# Side-chain changes in a minibinder against a Rap1a domain protein

Our target was a Rap1a immunity protein domain-containing protein from Betaproteobacteria.

Target sequence: MSKSSTGSRTSALVLVSALLVGQASAMSLRELQALEITEEQGENFASYYLVGVMEGALEAQLHAARNGAKAVICLKGRSLEPHMARHLFDAERQRNAGVYEADMPVSLVMTNALTQVYPC

Starting binder sequence: MKEAFERAIKLAKENGLDDLVSELKKWEAQDEKFEKDGMDEKDLKEIVIDYLENNAKDEKILKELKKIFKEA

Structure prediction before any mutation:
């Protein structure tokens, strides 16, 4: 009667939380393409996502540098406009198309794009 | 931008910079795709100039390469 039903509910809540955390991980190249193809506003959503990824990568770099990590992206006073995010991403993906598999995260491509164009 | 890439590739070939020629050709292909997708030519120009300034190791033609793209 109470053999494992209470444990199952607790385990289900933990499993759901773990799944939600997993879904909060970086969007893959396949998922970005699917968004662009399947949604009416998909290209706009993808472009906003790419802006957030670019700005997030820059902030993470600043945070890591403040904590003693070696910087790998150096803007040297350059200010990147939001619309440049799509262009940097697309250029890197096309330049190195043979390197990027569909399951790789969008953020990997963006970070590599920033490192290639704005190295230290 | 097409004429700028052709001039830049010619200059890089004349200076024996085969790696740079390869990279410029990749950027040229990107330019053609971006033009079809409605990308602002100014944005690609800025990115290419930034790339050259930060990655070109041969200073003697770097200024001429940047001039070619700034004039485009």
């Amino acid at each position: 009667m109470s053999k494992s039903s209470t444990g199952s509910r607790t385990s289900a809540l933990v499993l759901v939380s773990a799944l939600l955390v997993g879904q909060a991980s970086a969007m893959s190249l396949r998922e970005l393409q699917a968004l662009e193809i399947t949604e009416e506003q998909g290209e706009n959503f993808a472009s906003y996502y790419l802006v957030g990824v670019m700005e997030g990568a820059l902030e993470a770099q600043l945070h890591a540098a403040r904590n003693g990590a070696k910087a790998v992206i150096c803007l040297k006073g350059r200010s990147l406009e939001p619309h440049m995010a799509r262009h940097l991403f697309d250029a890197e993906r096309q330049r190195n198309a043979g390197v990027y598999e569909a399951d790789m995260p969008v953020s990997l491509v963006m970070t590599n794009a920033l490192t290639q164009v704005y190295p230290c | 931008m097409k004429e700028a890439f052709e001039r830049a590739i010619k200059l890089a070939k004349e200076n024996g910079l085969d790696d740079l020629v390869s990279e410029l050709k990749k950027w040229e292909a990107q330019d053609e795709k971006f033009e079809k997708d409605g990308m602002d030519e100014k944005d690609l120009k800025e990115i290419v100039i930034d790339y050259l300034e930060n990655n070109a190791k041969d200073e003697k033609i770097l200024k001429e390469l940047k001039k070619i793209f700034k004039e485009a």

Every structure and every shift in binding here was predicted by computation, and none was measured.

## 1. K26E

We began in the binder's second helix with K26E, reversing the charge of a lysine that only grazed target Arg95. The model expected binding to hold. It gave no reliable pose, so we could not tell whether the opposite charges met, and the starting design remained our baseline.

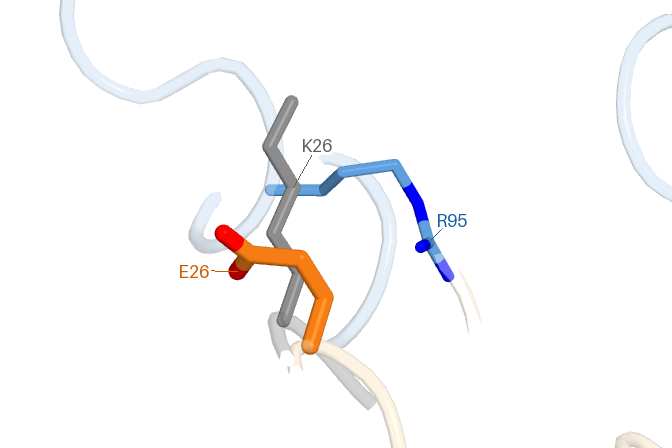
K26E beside target Arg95, with the old side chain in gray, the new one in orange and the target residue in blue. Throughout, dashed lines are the polar contacts of just the one model drawn; the text follows the consensus of the predictions, so the two can differ.

## 2. A29H

A turn along that helix, A29H replaced an alanine with no consistent target contact. Set against the baseline, this variant was predicted to be an equivalent binder. Its pose was uncertain, and we kept alanine.

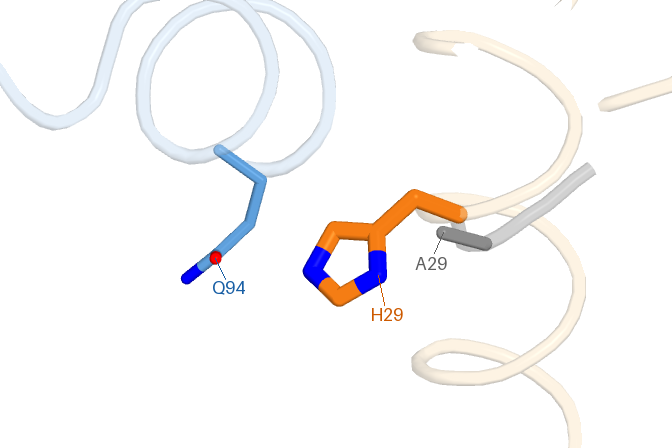
A29H, shown with target Gln94.

## 3. D43K

In the third helix, binder Asp43 hydrogen-bonded to target His83 and His87 and rested against the latter. When D43K was compared with the baseline, its computed binding was inferior. No dependable pose emerged, but a long, positive side chain may have been hard to fit beside those histidines.

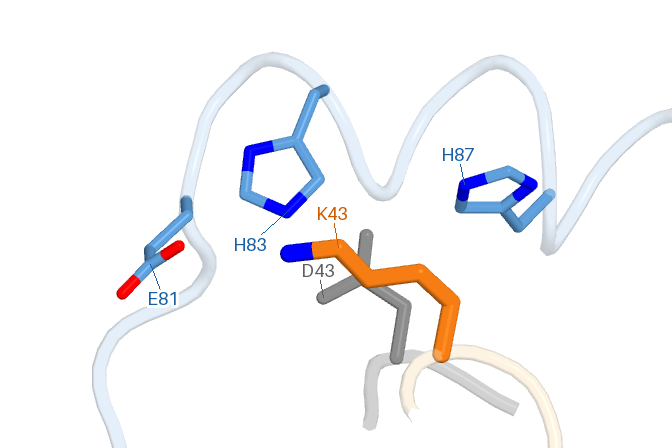
D43K with target Glu81, His83 and His87.

## 4. D43A

What about D43A, which cut the same histidine-bonding aspartate down to a methyl group? The model expected binding to rise, and this became the baseline. Ala43 nestled against target His83 and Met84, while neighboring contacts rearranged. Taken with the lysine result, this suggested that a small, nonpolar group suited the spot better than either charge.

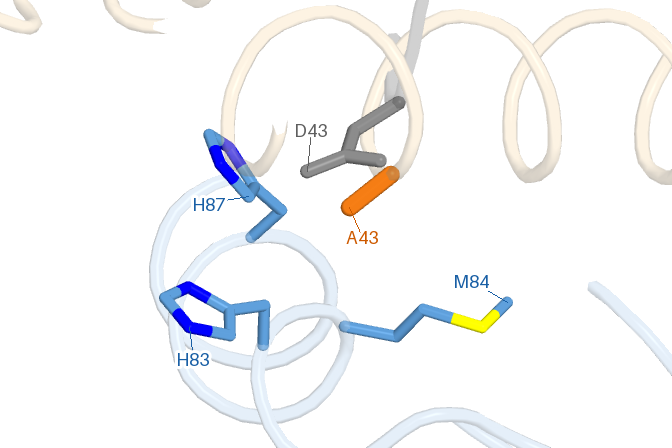
D43A with target His83, Met84 and His87.

## 5. E53A

E53A removed a third-helix glutamate that just brushed target Arg78. The variant was a weaker predicted binder than the baseline. Ala53 made no lasting contact, and binder Gln30 lost a hydrogen bond. Perhaps the glutamate had attracted Arg78 from a distance, since charges need not touch to interact.

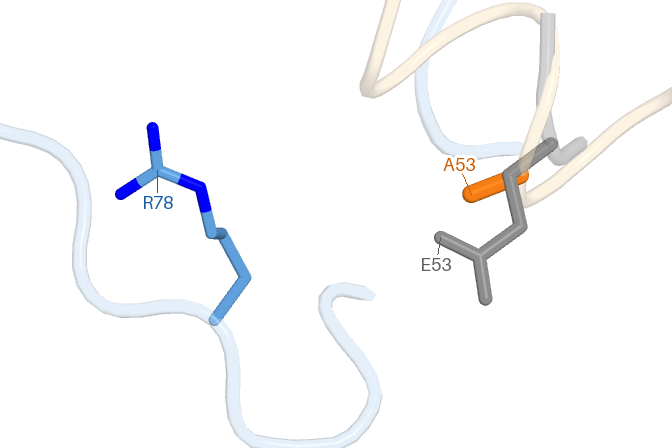
E53A, shown with target Arg78.

## 6. I47G

Binder Ile47, also in the third helix, sat among target Met84, His87, Leu88 and Val117. I47G removed its side chain, and modelled binding was far inferior to the baseline's. There was no trustworthy pose, but glycine probably left a hydrophobic patch uncovered and may also have loosened the helix.

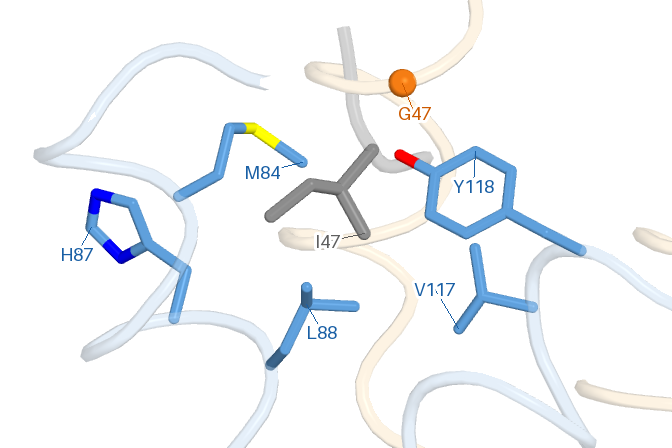
I47G with target Met84, His87, Leu88, Val117 and Tyr118.

## 7. N55L

Further along, N55L replaced an asparagine that hydrogen-bonded to the backbone of target Gln116. The model expected binding to fall. Leu55 only skimmed target Pro119, the binder shifted, and its Glu23 lost a salt bridge to target Arg95. The hydrogen bond, which leucine's side chain cannot make, had likely helped position the binder.

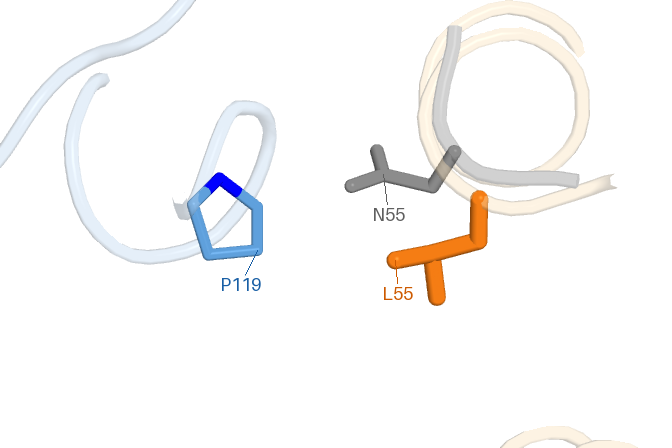
N55L with target Pro119, the old binder overlaid on the new pose.

## 8. D50N

On the third helix, binder Asp50 formed a salt bridge with target Arg78 and a hydrogen bond with target Tyr118, lying against both. D50N kept the shape and removed the charge. Against the baseline, it was predicted to be a far weaker binder. The model could not place it confidently, but the missing charge was the likely cause.

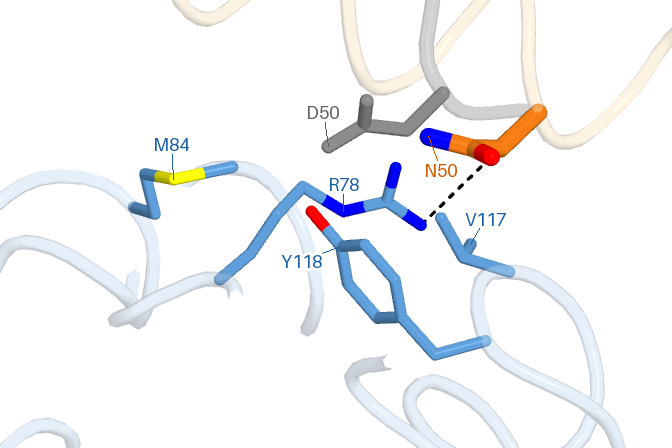
D50N with target Arg78, Met84, Val117 and Tyr118.

## 9. E23Q

E23Q made a similar acid-to-amide change in the second helix, where binder Glu23 paired with target Arg95. Its computed binding was far inferior to the baseline's. The pose was unresolved, though the size of the loss suggested that this salt bridge was an anchor.

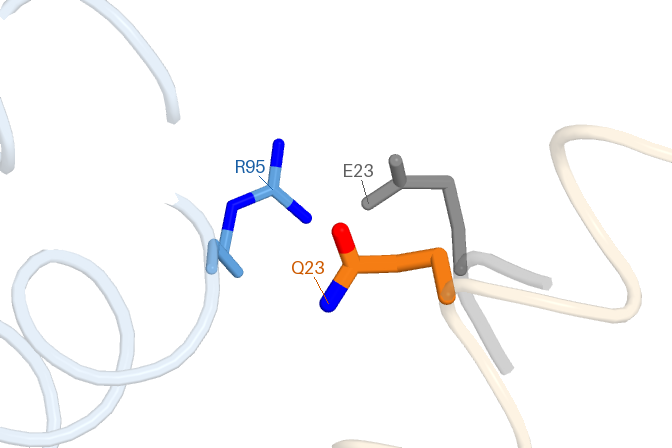
E23Q with target Arg95, the variant overlaid on the earlier design's pose.

## 10. Y51I

Back in the third helix, Y51I replaced a tyrosine that leaned on target Val117. The model expected binding to fall sharply and offered no convincing pose. Isoleucine is hydrophobic, but being shorter and branched, it may not have reached the surface the ring had covered.

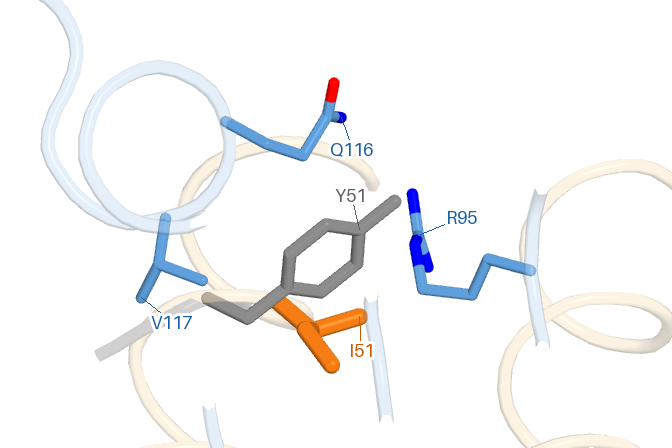
Y51I with target Arg95, Gln116 and Val117, the variant overlaid on the earlier design's pose.

## 11. Q30V

Binder Gln30, in the second helix, touched target Asp90 and hydrogen-bonded to the backbone of target Ala91. The Q30V variant was a far stronger predicted binder, so our baseline now carried D43A and Q30V.

Val30 fitted against target Ala91, Gln94 and Arg95. Around it, binder Trp27, Lys33 and Phe34 picked up contacts with target Arg95, Gln94 and Ala91 respectively, though a few others disappeared. A compact hydrophobic group probably matched the alanine and the carbon stems of its neighbors, letting the helix settle.

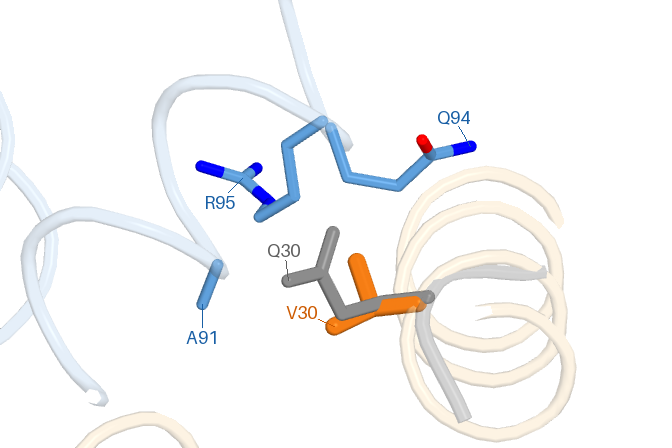
Q30V with target Ala91, Gln94 and Arg95, the old binder overlaid on the new pose.

## 12. K33L

One turn away, K33L replaced the lysine now lying against target Gln94. Compared with the new baseline, its modelled binding was far inferior. With no credible pose, the contacts could not explain why, although this position may have needed a flexible or charged side chain.

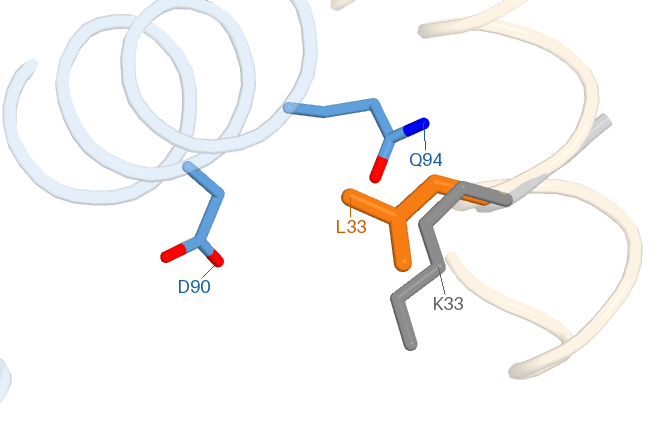
K33L with target Asp90 and Gln94, the variant overlaid on the earlier design's pose.

## 13. I47Q

I47Q brought us back to the isoleucine amid target Met84, His87, Leu88 and Val117. The model expected binding to fall. Gln47 kept only Leu88 and Val117 as partners. Alongside the glycine result, this suggested that the patch rewarded both bulk and hydrophobicity, and glutamine supplied only the bulk.

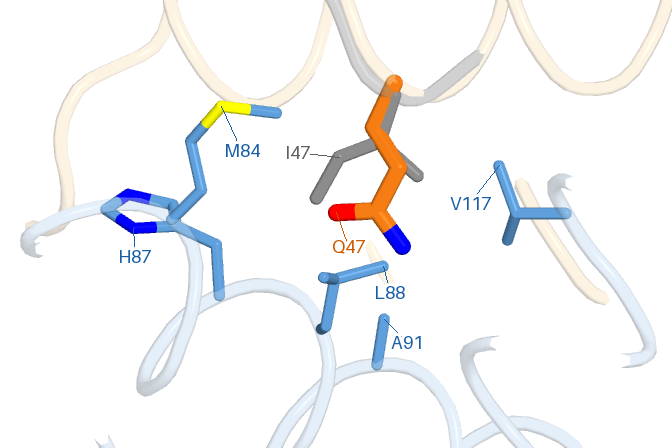
I47Q with target Met84, His87, Leu88, Ala91 and Val117.

## 14. D50Q

D50Q put a longer amide in place of the aspartate that engaged target Arg78 and Tyr118. Set against the baseline, it was a much weaker binder in the model. Gln50 touched target Val117 and Tyr118 but made neither the salt bridge nor the hydrogen bond, and binder Tyr51 lost its contact with Val117. Both amides thus pointed to a need for negative charge here.

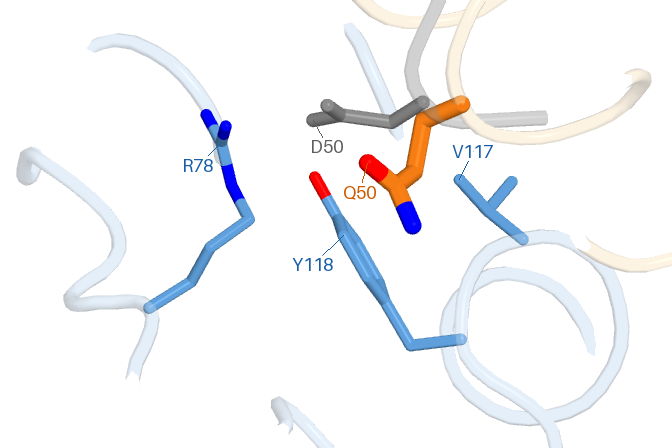
D50Q with target Arg78, Val117 and Tyr118.

## 15. M39E

In the loop between the two helices, binder Met39 lay against target Arg86 and Asp90. M39E was compared with the baseline, and its predicted binding was superior, so the change was carried forward.

Glu39 hydrogen-bonded to target His87, binder Asp40 also reached that histidine, and binder Ala43 regained contact with target Met84. These gains apparently outweighed the cost of putting Glu39 against the similarly charged Asp90.

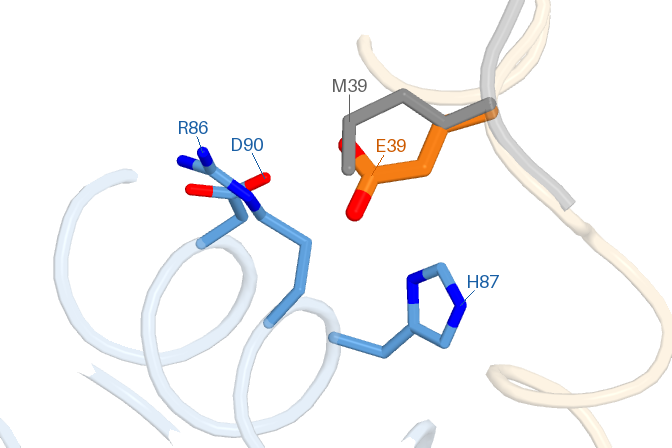
M39E with target Arg86, His87 and Asp90.

## 16. W27E

In the second helix, W27E exchanged a tryptophan resting on target Arg95 for glutamate. The model expected binding to fall steeply. Glu27 did form a salt bridge with Arg95, but binder Val30, Lys33 and Phe34 each lost a contact, despite some gains nearby. The broad ring probably supported the surrounding fit in a way that another charge pair could not.

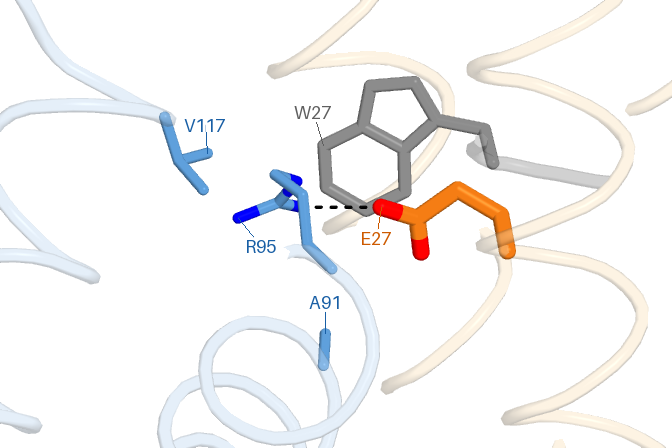
W27E with target Ala91, Arg95 and Val117.

## What the predictions favored

The best design combined Q30V, M39E and D43A. It had a confidently modelled interface and was predicted to bind far better than the starting design.

Final binder sequence: MKEAFERAIKLAKENGLDDLVSELKKWEAVDEKFEKDGEDEKALKEIVIDYLENNAKDEKILKELKKIFKEA

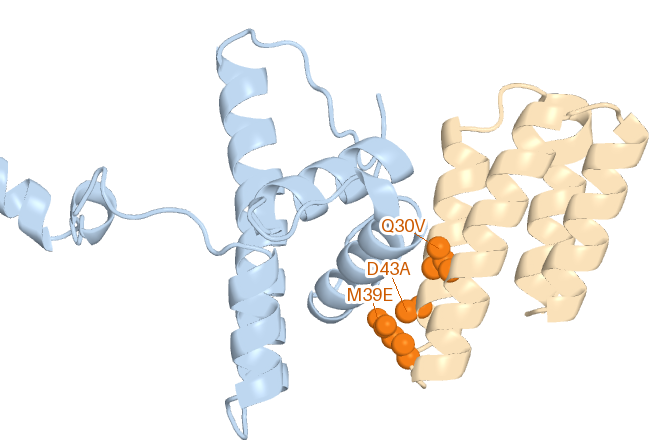
The whole final complex, with the target in pale blue, the binder in pale orange and the side chains that differ from the start as orange spheres.

So what did this target want? The predictions favored two acidic anchors on the binder, Glu23 for target Arg95 and Asp50 for target Arg78, with binder Glu53 perhaps assisting. Between them, they favored hydrophobic bulk at binder position 47, compact nonpolar groups at 30 and 43, and aromatic rings at 27 and 51. At the edges, they preferred polar binder residues: Glu39 for target His87, Lys33 beside target Gln94, and Asn55 for the backbone of target Gln116.

The changes to avoid, in the model, were neutralizing the anchors, replacing the rings, putting glycine or glutamine at 47, and placing lysine at 43. Hydrophobic side chains were favored only where they fitted, and leucine at either 33 or 55 weakened predicted binding.